Scientist: The target site has a proline sitting in a loop, with a nanobody's backbone lying against it. What are we looking at?

Colleague: The PH domain of cnt-1, an Arf-GAP from Caenorhabditis elegans. Every structure and outcome here is computed, not measured.

Scientist: The target sequence is DVMMEGYLYKRSSNAFKTWNRRWFQIKDKQLLYSHRSTDLEPATIMEENLRICLVRPAPSNIDRIGCFELVTPTRIHLLQADSESLCQDWMRALQRTIL

The starting nanobody, numbered sequentially, is QVQLQESGGGTVQPGGSLKLSCSAAPEDYSKLKQAGWFRQAPGQEREFVAGIWLSIGATYYADSVKGRFTISRDNAMNAVYLQMNSVKAEDTAVYYCAAASEYGPLVRAESYAYWGQGTQVTVSS

Where do they meet?

Colleague: That proline is target P73, which forms backbone hydrogen bonds with binder L106 and V107 in CDR3. Binder P105 rests on target T74, R75 and I76, and binder Y103 reaches target L54 and R56. From CDR2, W53, A58 and Y60 cover the target between I52 and T74.

Scientist: What does W53F/A58S/R108S do?

Colleague: Predicted binding is essentially unchanged. The smaller ring gives up target I52 and C53 but keeps L54 and V71 through P73. Binder S58 still meets I52, and position 108 has no steady partner either way.

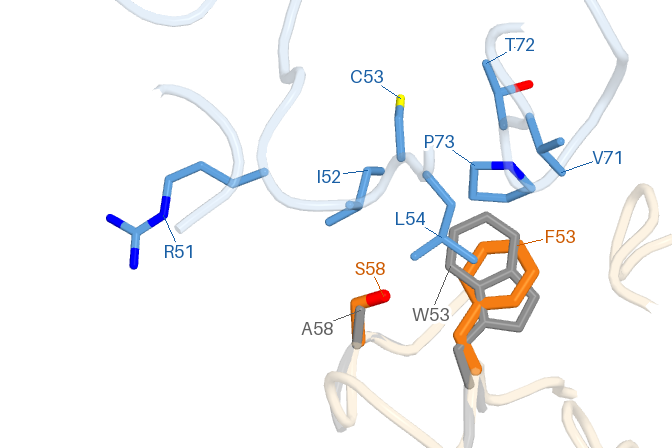
W53F and A58S near target I52, L54 and P73, with old side chains gray, new ones orange and target residues blue. The close-ups each come from a single predicted structure, whose polar contacts are dashed; some don't hold up in repeat predictions, and the text doesn't count them.

Scientist: And S101L/P105V in CDR3?

Colleague: That is predicted to be neutral. Valine, compact and nonpolar like proline, keeps target T74, R75 and I76. Binder 101 stays off the interface, while A58 loses target I52.

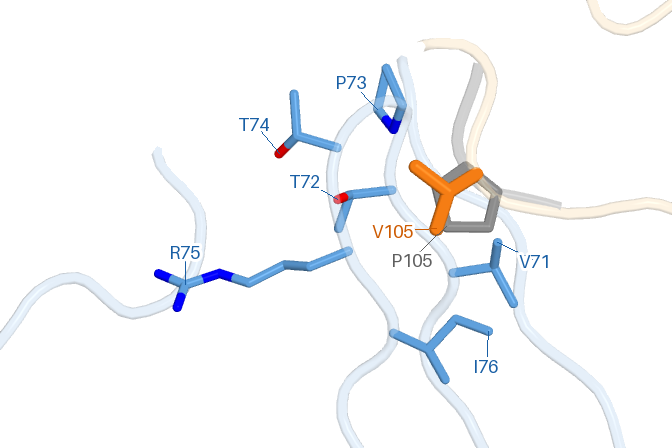
P105V beside target T74, R75 and I76.

Scientist: How about Y60L/V107Y?

Colleague: It comes out far behind in the prediction, with no reliable placement. Losing the ring against target P73 and T74 could be responsible, as could crowding T74 with a new tyrosine.

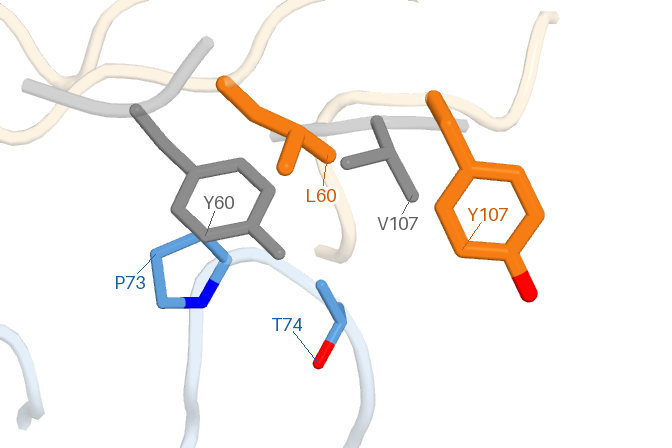
Y60L and V107Y with target P73 and T74.

Scientist: What about Y103E/L106S/V107Y?

Colleague: Predicted binding is sharply reduced, and the pose is uncertain. All three positions supplied backbone hydrogen bonds. Polar replacements may also weaken the packing on target L54 and P73.

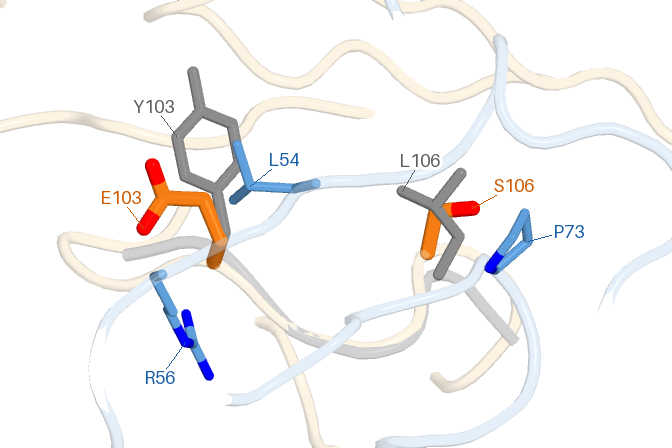
Y103E and L106S with target L54, R56 and P73.

Scientist: Next is W53V/Y60I/P105G.

Colleague: It is predicted to be strongly deleterious, leaving no dependable complex. Both aromatic rings near target P73 go, and glycine probably loosens CDR3.

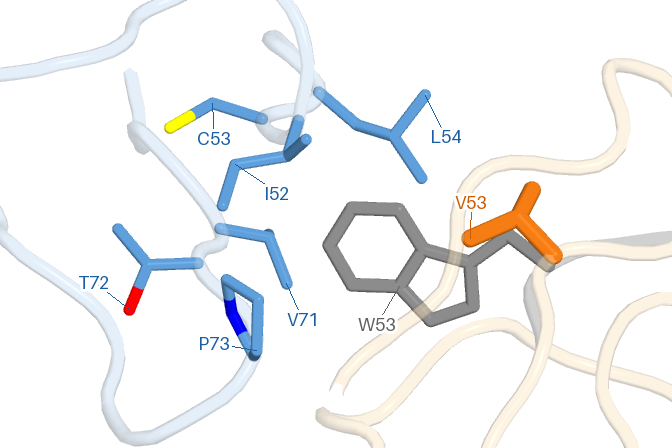
W53V, overlaid on the earlier pose, near target I52, L54 and P73.

Scientist: What happens with W53R/I56R/Y103N?

Colleague: This round comes out ahead in the prediction and becomes the baseline. Binder I56 only grazed the target. Arginine there lies against target I98 and hydrogen-bonds to the backbones of R51 and I98, despite R51's like charge. That reach may outweigh binder R53 keeping only L54 of tryptophan's broad patch. Binder N103 retains tyrosine's contacts, and Y60 gains target I52.

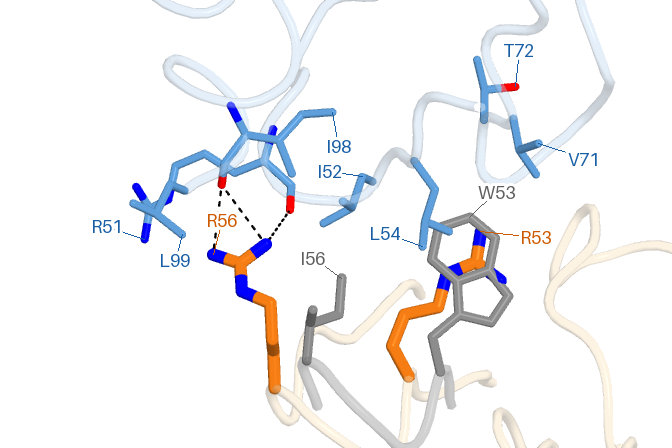
W53R and I56R near target R51, L54 and I98.

Scientist: From there, N103L/P105E/R108Q?

Colleague: Predicted binding falls steeply. The swapped positions keep their partners, so their contacts don't explain it. Elsewhere, binder R53 loses target L54, Y60 loses I52, and binder R56 loses its bond to target R51.

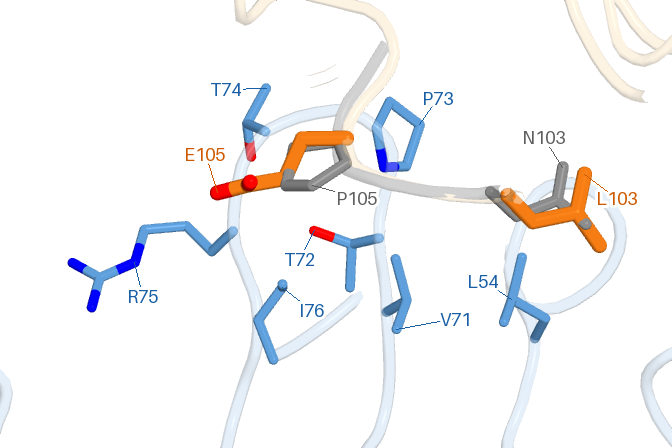
P105E and N103L with target L54, T74, R75 and I76.

Scientist: And R56H/Y60W?

Colleague: It comes out behind in the prediction. The shorter histidine keeps the bond to target R51 but misses I98, and tryptophan drops T74. New contacts from binder R53 and L106 to target I52 apparently don't compensate.

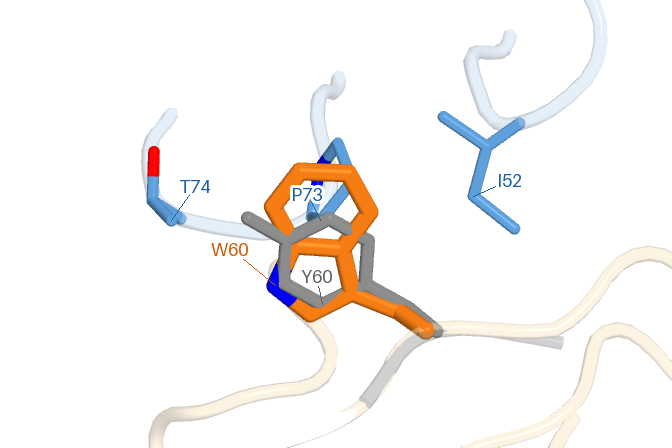
Y60W with target I52, P73 and T74.

Scientist: What of G104H/L106K?

Colleague: The pair is predicted to be highly deleterious, with no trustworthy pose. Binder G104 skimmed target V71 and T72, where histidine may not fit, and lysine brings charge to the nonpolar contact with P73.

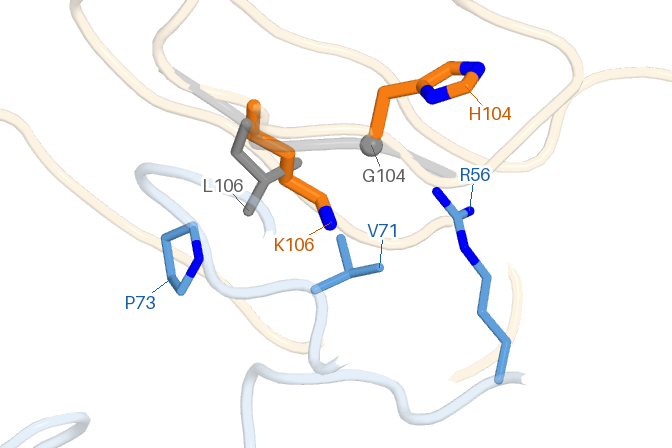
L106K and G104H, overlaid on the earlier pose, near target R56, V71 and P73.

Scientist: How does A58S/Y60G/P105M fare?

Colleague: Far behind in the prediction, without a settled position. A58S appeared in a neutral round, so suspicion falls on stripping the ring from target I52, P73 and T74, or on the longer methionine.

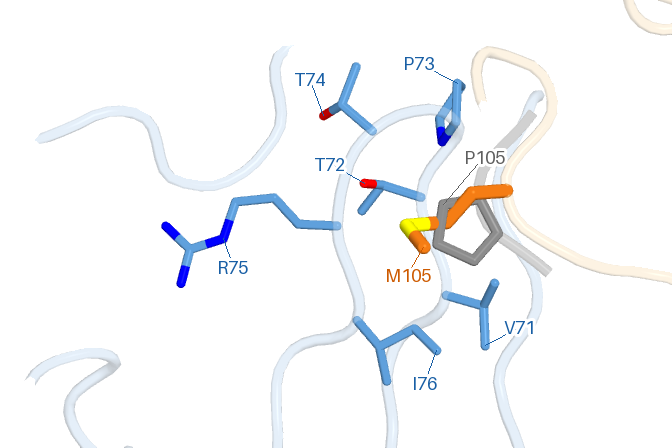
P105M near target T74, R75 and I76.

Scientist: Now R56W/R108L?

Colleague: Predicted binding is improved, making this the baseline. Tryptophan keeps the bond to target R51 and rests on I98, without the like charge. Binder 108 still just brushes T74. Binder R53 trades target L54 for a bond to I52's backbone, and binder L106 gains I52. Neither swap is isolated.

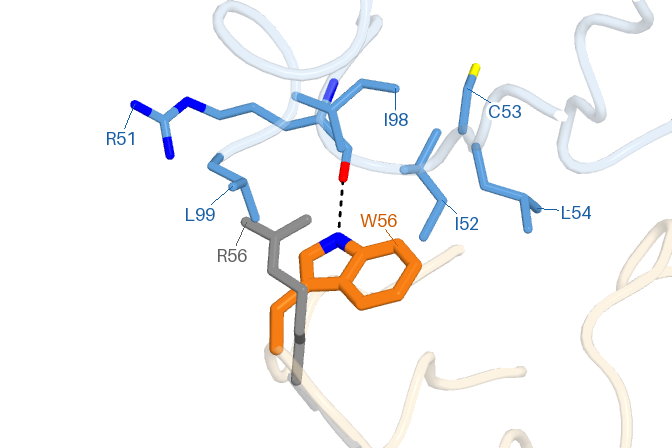
R56W near target R51, I52 and I98.

Scientist: Then T59S/N103G/P105F?

Colleague: It is predicted to be very deleterious, and the placement is unclear. Binder T59 hardly met target I52, so likelier causes are glycine abandoning L54 or phenylalanine crowding T74 through I76.

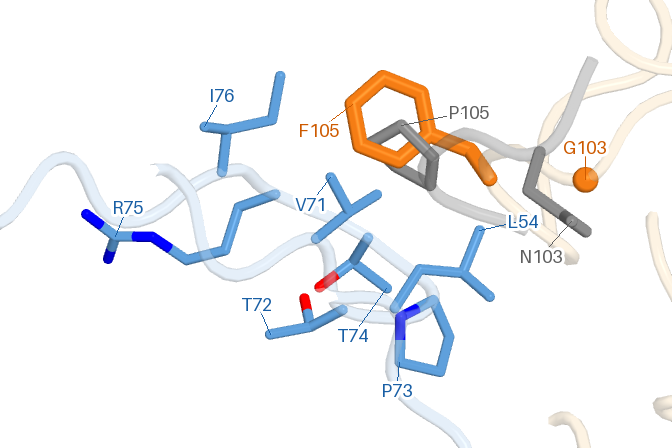
P105F and N103G with target L54, T74, R75 and I76.

Scientist: And Y60D/P105Q/L108I?

Colleague: Predicted binding is greatly reduced, and no convincing complex forms. Aspartate seems a poor partner for nonpolar target I52 and P73, while glutamine gives up proline's rigidity. The swap at binder 108 is conservative and peripheral.

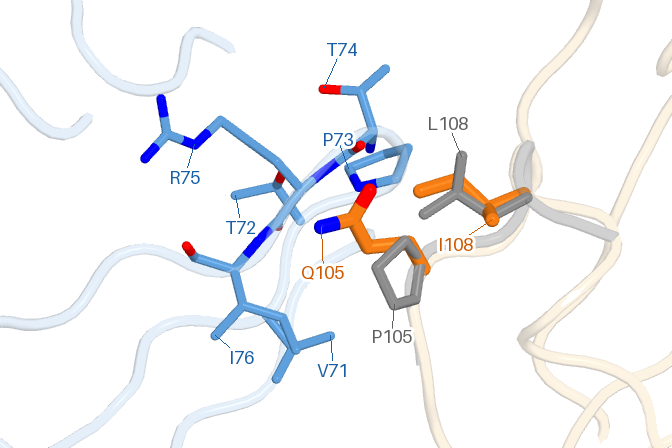
P105Q and L108I, overlaid on the earlier pose, near target T74, R75 and I76.

Scientist: What about W56R/A58L/T59P?

Colleague: This is predicted to be beneficial and is carried forward. Binder R56 bonds to target I98's backbone, though it sits near R51's charge again. Binder R53 regains L54, and Y60 loses I52. Leucine may cover target I52 better than alanine, and proline, scarcely touching it, may stiffen CDR2. The credit can't be divided.

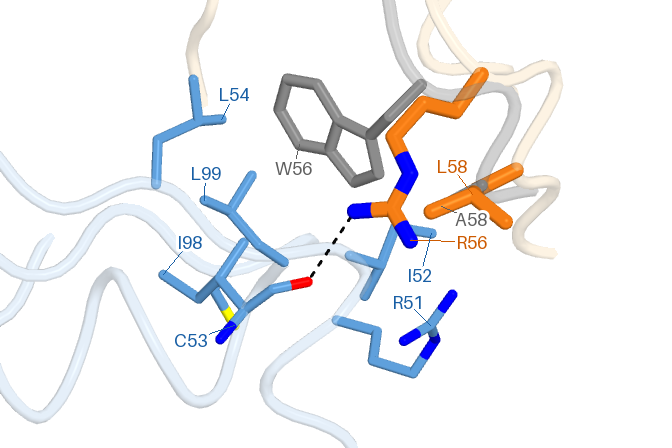
W56R and A58L near target R51, I52 and I98.

Scientist: How about R53H/L108H?

Colleague: The prediction puts it far behind. Binder H53 only grazes target I52 and L54, losing arginine's backbone bond, and binder L106 loses I52. Binder H108 gains a bond to T74's backbone and binder R56 settles against I98, seemingly too little in return.

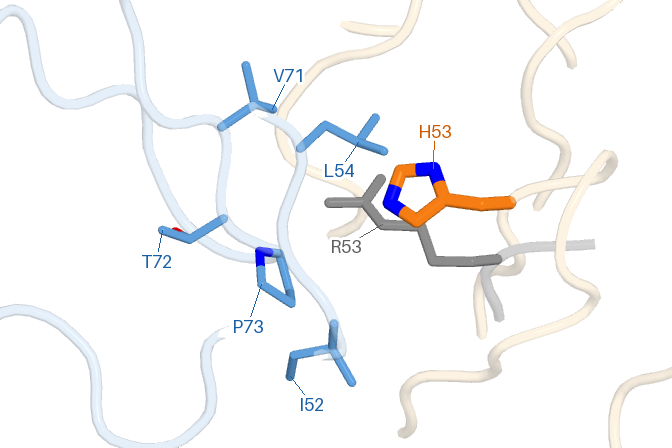
R53H near target I52, L54 and P73.

Scientist: And Y60E/V107I/L108E?

Colleague: Predicted binding drops heavily, with the pose unresolved. Two acids and a bulkier isoleucine arrive around target P73 and T74, where tyrosine and valine lay. Any of them could contribute.

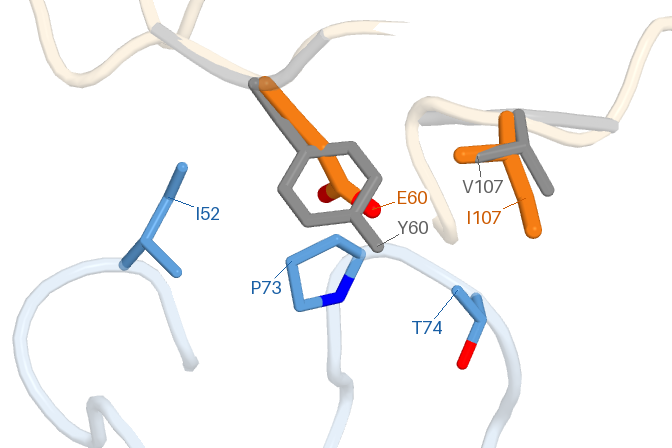
Y60E and V107I, overlaid on the earlier pose, near target I52, P73 and T74.

Scientist: What does L106D/L108W give?

Colleague: It comes out far behind in the prediction, with no credible placement. Aspartate probably can't replace leucine against target I52 and P73, though tryptophan beside T74 may also interfere.

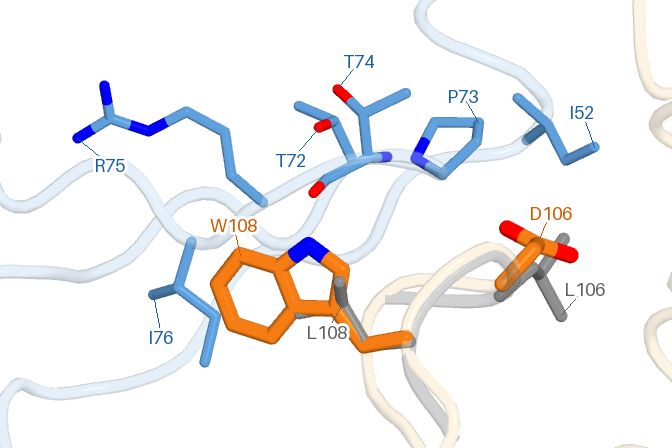
L106D and L108W near target I52, P73 and T74.

Scientist: And R53L/P105T?

Colleague: Predicted binding is much reduced. Leucine touches target I52, but its side chain can't hydrogen-bond, and it loses L54. Threonine meets P73 and T74 while losing R75 and I76.

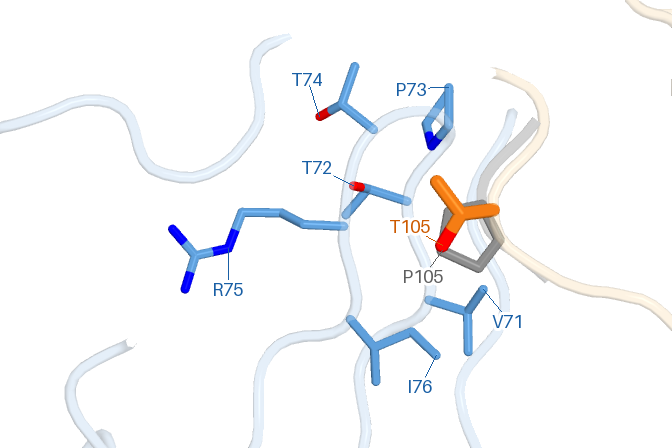
P105T near target P73, T74, R75 and I76.

Scientist: Which design leads overall?

Colleague: The one carrying W53R/I56R/A58L/T59P/Y103N/R108L. It comes out far ahead of the start in the prediction, with a confidently modelled interface.

Its sequence is QVQLQESGGGTVQPGGSLKLSCSAAPEDYSKLKQAGWFRQAPGQEREFVAGIRLSRGLPYYADSVKGRFTISRDNAMNAVYLQMNSVKAEDTAVYYCAAASENGPLVLAESYAYWGQGTQVTVSS

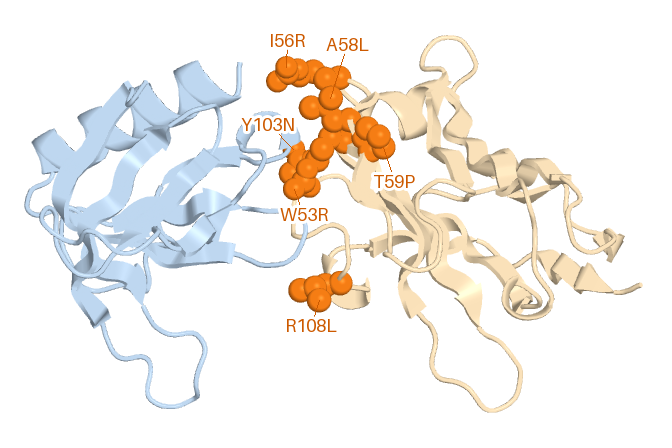
The final complex, target pale blue and binder pale orange, with side chains that differ from the start as orange spheres.

Scientist: So what does this target want?

Colleague: The predictions favor keeping binder L106 and V107 bonded to target P73's backbone, with Y60 against P73 and T74. Binder 105 suits a compact nonpolar residue, proline or perhaps valine. At binder 103, asparagine or tyrosine covers target L54 while the backbone bond to target R56 persists.

In CDR2, they favor arginine at 53 bonding to target I52's backbone, leucine at 58 against I52, and a long hydrogen-bond donor at 56, arginine or tryptophan, reaching I98.

They argue against replacing binder Y60, putting polar or charged residues at 106, or enlarging 105 or 107. Since swaps always come in groups, each of these preferences is an inference.